Mutating a nanobody against a DNA methyltransferase repair protein

The target is methylated-DNA--protein-cysteine methyltransferase from Streblomastix strix.

Target sequence: MKKYAVFDTPIGKLTAEEDNGSITKLRCVDNSGIIESNTQLFDRLRVWLADYFAGKKSTDNIPVKPSGTEFQLEVWDQLQQIKYGETKTYGEIAKNIAKKRGIDKMSAQAVGQASNRNPIALLIPCHRMVGADGIGGYGHGNSGIESKRTLLKLEGHSNL

Starting nanobody, numbered sequentially along the chain: QVQLVESGGGLVQAGGSLRLSCAASGSSIRSKTMGWYRQAPGKQRELVAAILRDGTTLYADSVKGRFTLSRDNAKNTVYLQMNSLKPEDTAVYYCNVYERGVYWGQGTQVTVSS

Predicted complex (target, then binder):
Amino acid sequence: MKKYAVFDTPIGKLTAEEDNGSITKLRCVDNSGIIESNTQLFDRLRVWLADYFAGKKSTDNIPVKPSGTEFQLEVWDQLQQIKYGETKTYGEIAKNIAKKRGIDKMSAQAVGQASNRNPIALLIPCHRMVGADGIGGYGHGNSGIESKRTLLKLEGHSNL
Amino acid sequence: QVQLVESGGGLVQAGGSLRLSCAASGSSIRSKTMGWYRQAPGKQRELVAAILRDGTTLYADSVKGRFTLSRDNAKNTVYLQMNSLKPEDTAVYYCNVYERGVYWGQGTQVTVSS
């Protein structure tokens, strides 16, 4: 049975979904009619979010289980490997996927589109994927690209 | 351990101004993420404004251009200057701080009459 909790954050109100002991969604969506649950996983997430917005790297490994196409899951797995305080370009992620698949080329645009469909903000750190010449897009928070800029600044990036 | 006390709320006519204060004790607010939130009767609490560790300020779309968040490290206080107030700004206003947890103040009532 899916369970829900709502979290106030500096980038907006995030609704979390838990299923079978994993976070399956964390996003800014309409939460009218949601009945919240208190779970140990949501308590861990609450601490994780507090540490993150305090400018600390949390050591807790919050389990995530996003749903998506095989390609989306591959992109989101690549995003999860980007460490706190680091970034990668769309092209770099595309190259990694091409290499892993044994093919010559992968579309950076397709990587970007898959990243914009990330259902689990922050825990799958799509904000850490940027363009070669700028910050790129973001599909989360109250003000999309401004939320991404905020998260990157929090992680120590002042030039994007 | 940090304690936050909001003040400066009250009754004001539409178009008026108020300045809210969030005084912190027990810990310095220097270089900490803090926010102002509000909750109107029967509504969910919503973000109004936030200030990040580097001083960057963020505002909800509904208050941009009317509200200004500032931080005075010497007084260990954040302020929310609210101008051009509207009846829909009526709410209890809360501040918070992110430290080793999330700490909230008790709230201060703002009522905007038409």

Every structure here, and every gain, loss or tie, is a computational estimate rather than a measurement.

In the binder's CDR2, Leu52 rests against the target's Thr150. Does tyrosine in place of Leu52 weaken or strengthen the modelled grip?

Prediction: It weakens it greatly, and the starting design remains the incumbent, or best so far. No reliable binding mode emerges, so any reason is a guess, but the site may not accommodate a ring tipped with a polar hydroxyl.

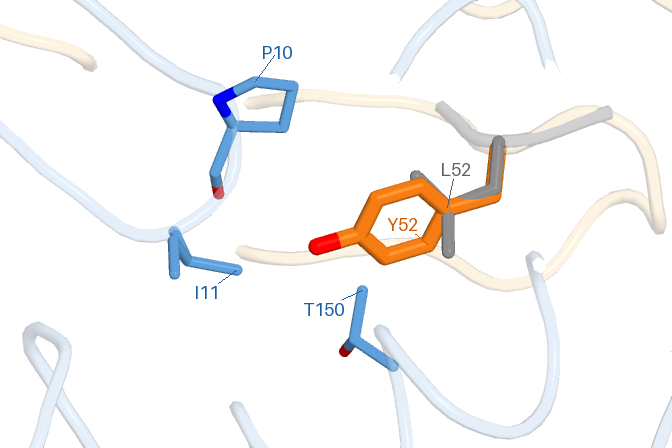
Tyrosine in place of Leu52, laid onto the earlier pose near target Pro10, Ile11 and Thr150, with the old side chain gray, the new orange and target residues blue. In every panel, a dashed line is a polar contact in that particular model; only those that persist from model to model count as bonds in the text.

The binder's Tyr98, in CDR3, hydrogen-bonds to the backbone of target Asp8 and lies against target Pro10, Ala50, Phe53 and Ala54. Is isoleucine in place of Tyr98 expected to enhance or reduce affinity?

Prediction: It is expected to reduce it sharply. The variant finds no convincing placement. Isoleucine probably cannot cover the same surface, and it has no hydroxyl to offer.

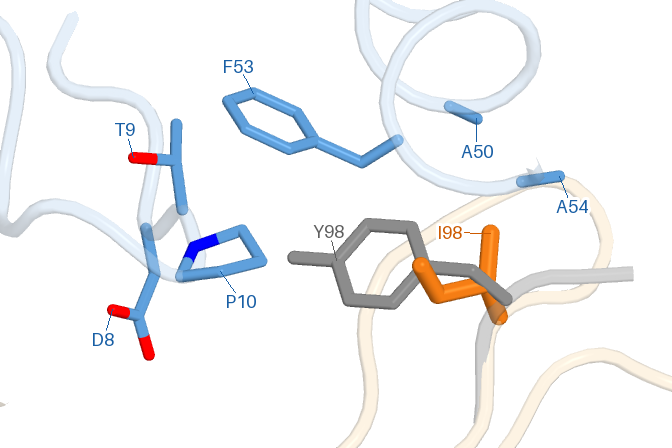
Isoleucine in place of Tyr98, with target Asp8, Pro10, Ala50, Phe53 and Ala54.

Imagine a variant with phenylalanine in place of Leu52, which touches target Thr150, and valine in place of CDR3's Gly101, which grazes target Ala50. How would its affinity compare with the incumbent's?

Prediction: Higher, and it becomes the incumbent. Phe52 reaches target Pro10 as well as Thr150, while Val101 stays peripheral. Binder Leu47 gains target Ile11 and Gly12, and binder Leu58 trades Thr150 for Ile11. A nonpolar ring plausibly suits this spot, though neither mutation is tested alone.

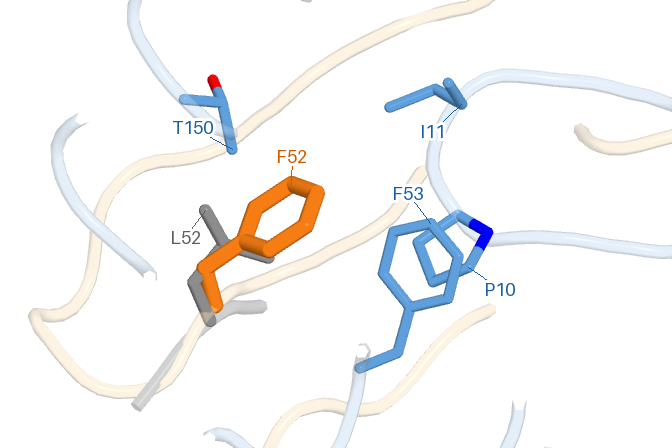
Phenylalanine in place of Leu52, with target Pro10, Ile11, Phe53 and Thr150.

The binder's Asp54, in CDR2, only brushes target Lys153. Does asparagine in place of Asp54 loosen or tighten the modelled hold?

Prediction: Neither, and the incumbent stays. Asn54 is equally marginal, suggesting that the charge matters little here. Binder Phe52 picks up target Phe53, and binder Arg53 leans on target Ala54, without evident benefit.

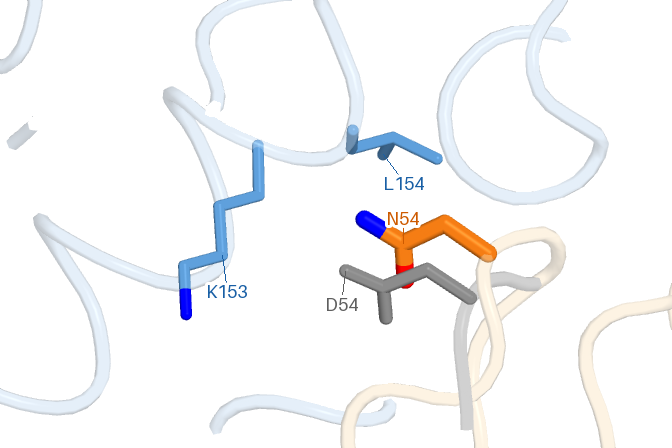
Asparagine in place of Asp54, with target Lys153 and Leu154.

Also in CDR2, binder Ala50 sits against target Pro10, and Leu58 against target Ile11 and Glu146. Should serine in place of Ala50, with glutamine in place of Leu58, be affinity-enhancing or affinity-reducing?

Prediction: Strongly reducing, with no dependable docking arrangement. Both mutations bring polar groups to the nonpolar Pro10 and Ile11 of the target, and either could be responsible.

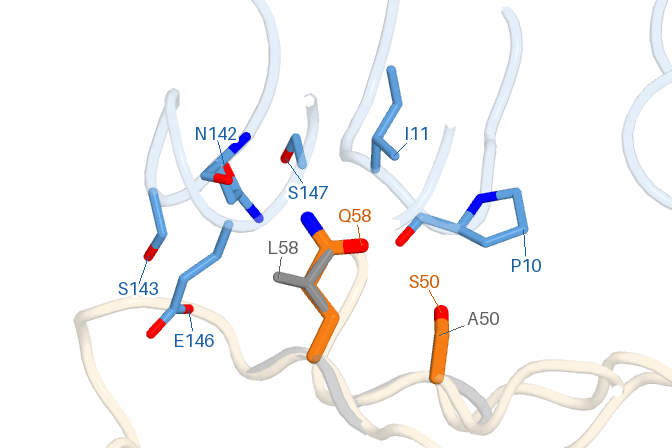
Glutamine in place of Leu58 and serine in place of Ala50, laid onto the earlier pose near target Pro10, Ile11 and Glu146.

The binder's Arg53, in CDR2, hydrogen-bonds to the backbone of target Ala54 and touches target Leu154. Suppose a variant differs only by phenylalanine in place of Arg53. How would its affinity compare?

Prediction: Much higher, and it takes over as incumbent. The ring settles against the target's Phe53, Ala54, Gly55 and Leu154, and binder Phe52 adds target Phe53 and Leu154. Burying this largely nonpolar patch apparently outweighs the lost hydrogen bond, the loss of binder Leu47's contacts with target Ile11 and Gly12, and a closer approach of binder Asp61 to the like-charged target Glu146.

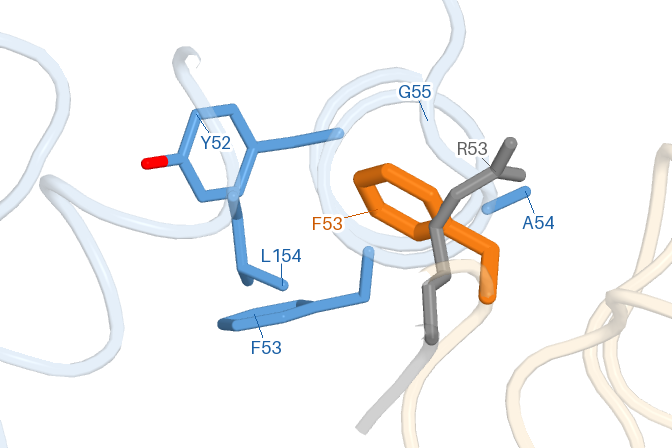
Phenylalanine in place of Arg53, with target Phe53, Ala54, Gly55 and Leu154.

The binder's Thr33, in CDR1, touches target Phe53 and hydrogen-bonds to its backbone, while binder Leu58 meets target Ile11 and Glu146. Do phenylalanine in place of Thr33 and tyrosine in place of Leu58 weaken or strengthen the modelled grip?

Prediction: They weaken it severely. The nanobody moves, putting Phe33 against target Asp43, Arg46 and Val47, and Tyr58 against Val47 with a hydrogen bond to target Asp51. Replacing a small hydrogen-bonding residue with a bulky ring may spoil the original fit, but Tyr58 could share the blame.

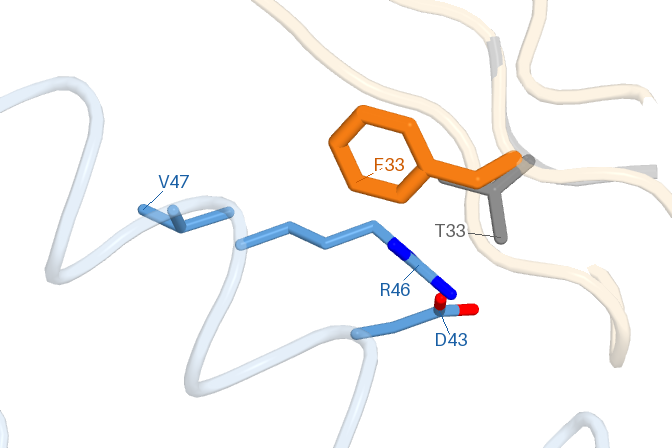
Phenylalanine in place of Thr33, with the old binder laid onto the new pose near target Asp43, Arg46 and Val47.

Binder Asp54 skims target Lys153 and Leu154, and Glu99, in CDR3, skims target Ala50, Ala54 and Lys56. Is asparagine in place of Asp54, with alanine in place of Glu99, expected to raise or lower affinity?

Prediction: It is expected to raise it, and both mutations carry forward in a new incumbent. Asn54 hydrogen-bonds to the backbone of target Lys153, Ala99 remains at the edge, and binder Leu47 regains target Ile11 and Gly12. Asn54 alone was neutral before binder Phe53 arrived, so the gain may reflect its new setting, Ala99 or both.

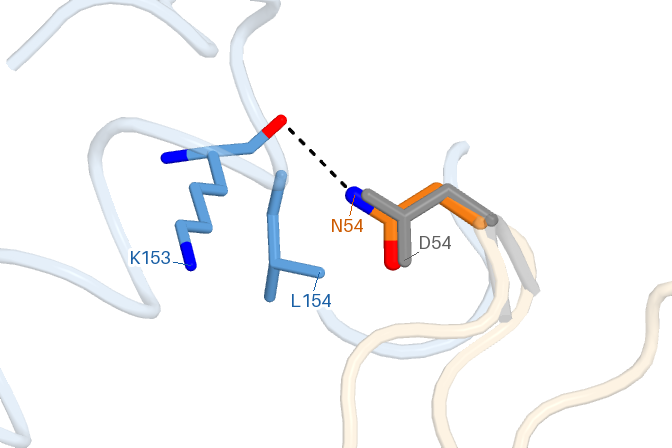
Asparagine in place of Asp54, with target Lys153 and Leu154.

Binder Tyr59, in CDR2, is in faint contact with target Glu146, and Tyr98 covers target Pro10, Ala50, Phe53 and Ala54. Picture arginine in place of Tyr59 and lysine in place of Tyr98. How would affinity compare?

Prediction: Far lower. In an altered pose, Lys98 lies by target Ala54 and Lys56, and the backbone of Arg59 hydrogen-bonds to target Arg46. A charged chain is probably a poor substitute for the ring at 98, although Arg59 may contribute.

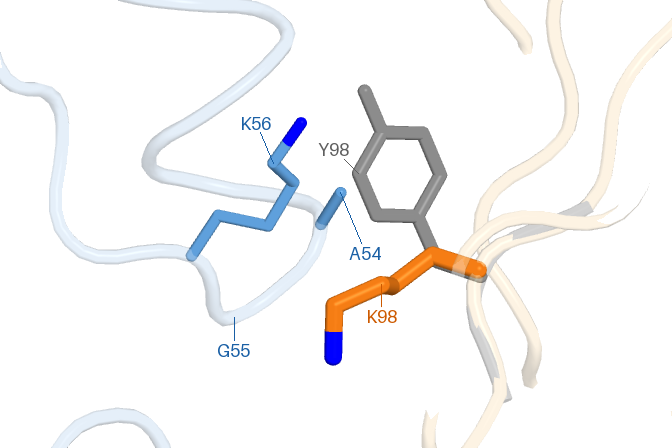
Lysine in place of Tyr98, with the old binder laid onto the new pose near target Ala54, Gly55 and Lys56.

Binder Phe52 nestles among target Pro10, Phe53, Thr150 and Leu154, while CDR3's Arg100 grazes target Lys56. Does tryptophan in place of both Phe52 and Arg100 weaken or strengthen the modelled hold?

Prediction: It weakens it greatly. Trp52 adds target Ile11 and Leu151, and Trp100 leans on Lys56, but binder Phe53 loses touch with target Phe53. The larger ring at 52 may displace its neighbor, though the mutations cannot be judged separately.

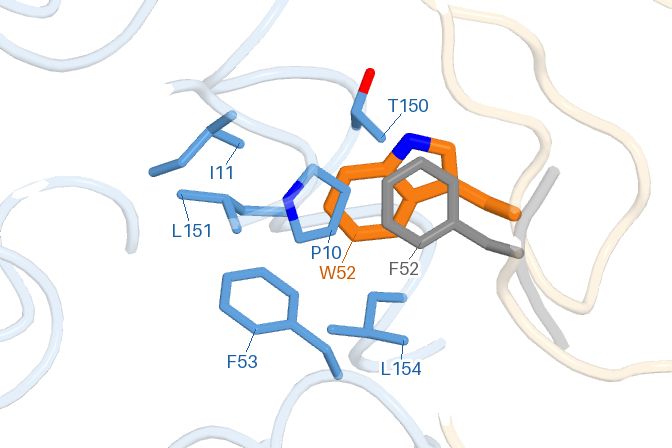
Tryptophan in place of Phe52, with target Pro10, Ile11, Phe53, Thr150, Leu151 and Leu154.

Beside binder Phe52, with its contacts to target Pro10, Phe53, Thr150 and Leu154, binder Phe53 covers target Phe53, Ala54, Gly55 and Leu154. Are leucine in place of Phe52 and tyrosine in place of Phe53 expected to enhance or reduce affinity?

Prediction: They are expected to reduce it heavily. Tyr53 keeps the ring's contacts and hydrogen-bonds to target Tyr84 and the Leu154 backbone. However, Leu52 retains only Pro10 and Leu154, and binder Tyr37 loses its hydrogen bond to target Thr9. The new bonds may not repay the thinner packing.

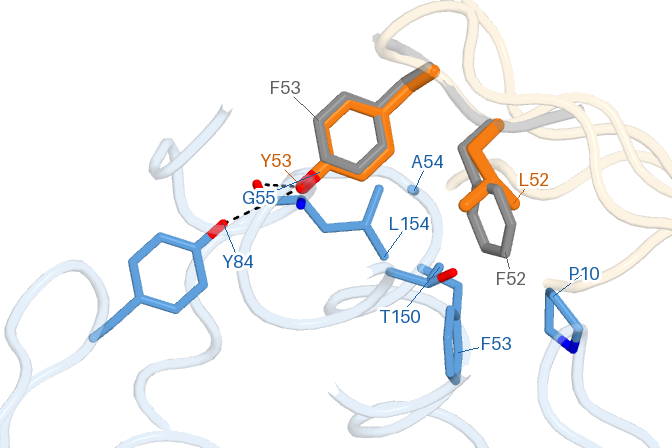
Tyrosine in place of Phe53 and leucine in place of Phe52, with target Pro10, Phe53, Tyr84, Thr150 and Leu154.

Binder Phe52 and Tyr98 both touch target Pro10 and Phe53. Imagine glutamine in place of Phe52 and leucine in place of Tyr98. How would this variant's affinity compare?

Prediction: Much lower. The nanobody relocates, with Gln52 hydrogen-bonded to target Gln40 and Leu98 against target Asp43 and Val47. Removing both rings probably leaves too little to anchor the original pose.

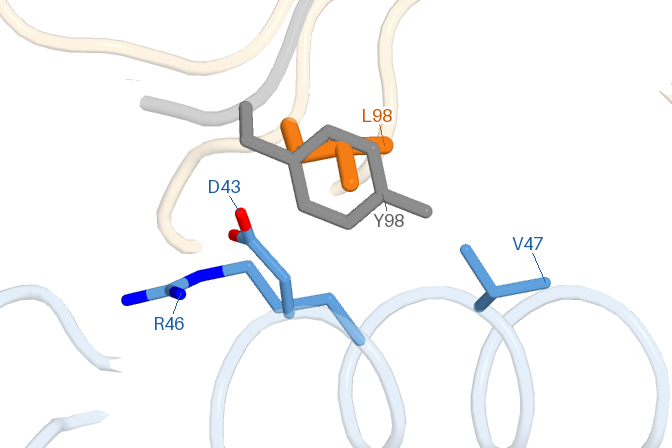
Leucine in place of Tyr98, with the old binder laid onto the new pose near target Asp43, Arg46 and Val47.

Binder Phe53 spans target Phe53, Ala54, Gly55 and Leu154. Does aspartate in place of Phe53 loosen or tighten the modelled grip?

Prediction: It loosens it greatly. Asp53 hardly reaches Gly55 and Leu154, binder Phe52 loses Leu154, and binder Asn54 loses its hydrogen bond. A short, charged side chain seems ill suited to this nonpolar surface.

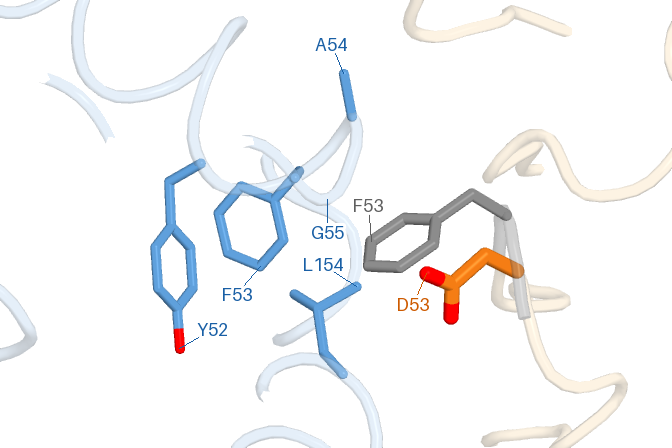
Aspartate in place of Phe53, with target Phe53, Ala54, Gly55 and Leu154.

Binder Leu58 rests on target Ile11 and Glu146. Should phenylalanine in place of Leu58 be affinity-enhancing or affinity-reducing?

Prediction: Neither, so the incumbent keeps leucine. Phe58 holds those contacts and adds target Thr150. The position seems to have room for a ring without rewarding it.

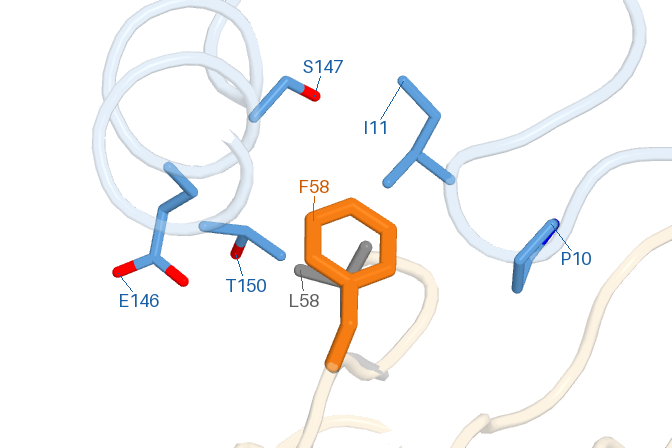
Phenylalanine in place of Leu58, with target Ile11, Glu146 and Thr150.

Consider proline in place of Phe53, the binder ring lying between target Phe53 and Leu154. How would affinity compare with the incumbent's?

Prediction: Far lower. Pro53 keeps only target Leu154. Though nonpolar, it is probably too compact to span the patch, and it may constrain the loop.

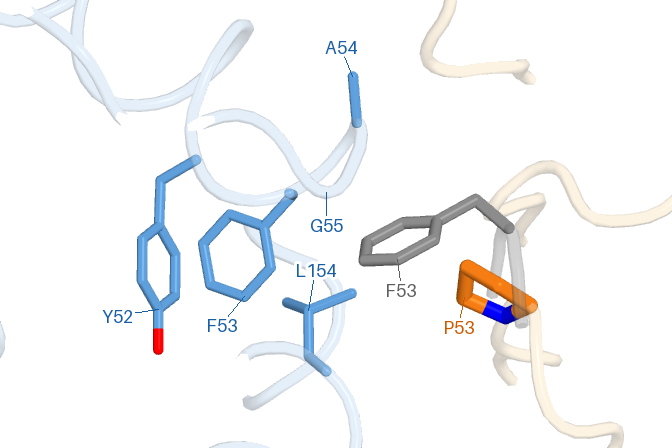
Proline in place of Phe53, with target Phe53, Ala54, Gly55 and Leu154.

Binder Asn54 hydrogen-bonds to the backbone of target Lys153. Does tryptophan in place of Asn54 weaken or strengthen the modelled hold?

Prediction: It weakens it sharply. Trp54 lies against target Thr150, Lys153 and Leu154, but the hydrogen bond goes, both binder phenylalanines at 52 and 53 lose target Phe53, and Phe52 loses Leu154. The bulk appears to pry its neighbors away.

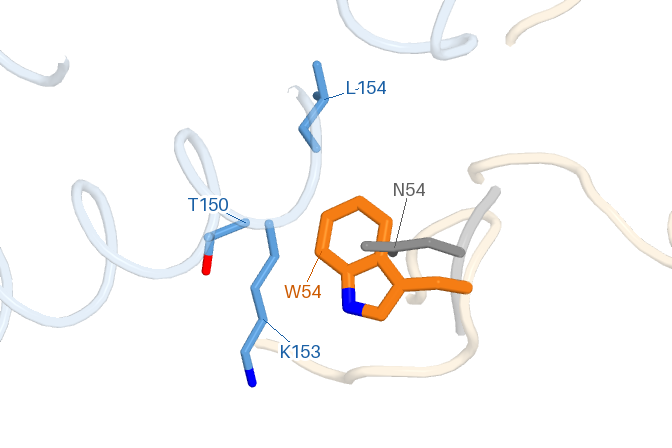
Tryptophan in place of Asn54, with target Thr150, Lys153 and Leu154.

Binder Phe53 covers target Phe53, Ala54, Gly55 and Leu154, while Ala99 just brushes target Ala54 and Lys56. Are leucine in place of Phe53 and proline in place of Ala99 expected to raise or lower affinity?

Prediction: They are expected to lower it greatly, and no trustworthy complex forms. Leucine may not replace the flat ring, or proline may distort CDR3 beside Tyr98.

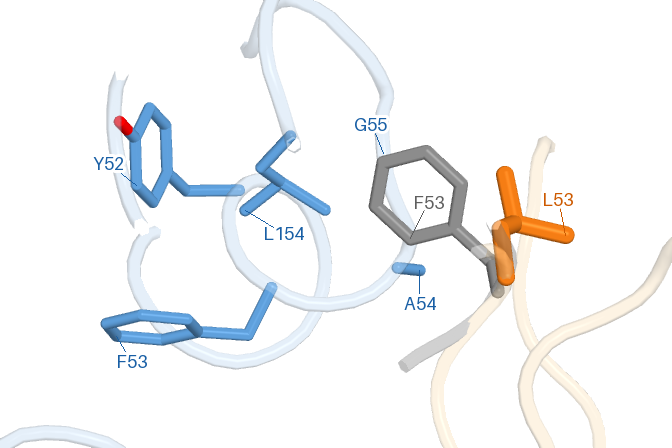
Leucine in place of Phe53, with target Phe53, Ala54, Gly55 and Leu154.

The best design overall is the last incumbent, carrying Phe52, Phe53, Asn54, Ala99 and Val101. It is predicted to bind far better than the starting nanobody, with a confidently modelled interface.

Final sequence: QVQLVESGGGLVQAGGSLRLSCAASGSSIRSKTMGWYRQAPGKQRELVAAIFFNGTTLYADSVKGRFTLSRDNAKNTVYLQMNSLKPEDTAVYYCNVYARVVYWGQGTQVTVSS

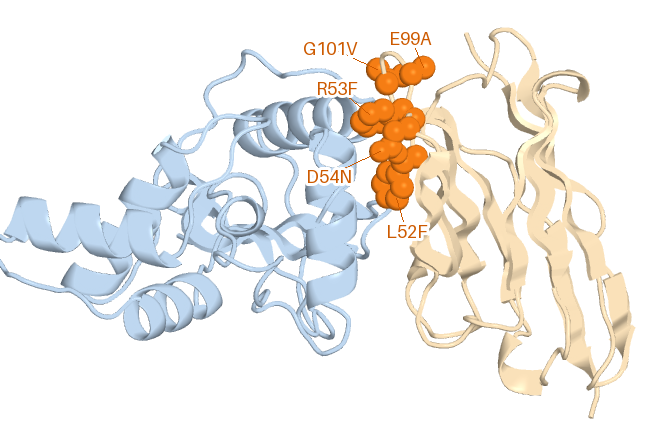
The whole final complex, with the target pale blue, the binder pale orange and side chains that differ from the start as orange spheres.

The predictions favor aromatic cover for the target's nonpolar surface around Pro10, Phe53, Ala54 and Leu154. Phenylalanine at binder position 53 is the clearest single gain, and Tyr98 fares badly when replaced. Phenylalanine is also preferred at 52, although it arrives with a second mutation. Around these rings, the favored design keeps a small polar residue at 54, small Thr33 and Ala50, and a nonpolar residue at 58, where leucine and phenylalanine tie. Its framework adds untested support: Arg45 pairs with target Asp8, Lys64 with target Glu146, Tyr37 and Gln44 supply hydrogen bonds, and Leu47 covers target Pro10 to Gly12.

The predictions disfavor tyrosine at 52, aspartate or proline at 53, tryptophan at 54 and giving up the ring at 98. Extra contacts or hydrogen bonds do not appear to help when they come at the expense of the central aromatic packing.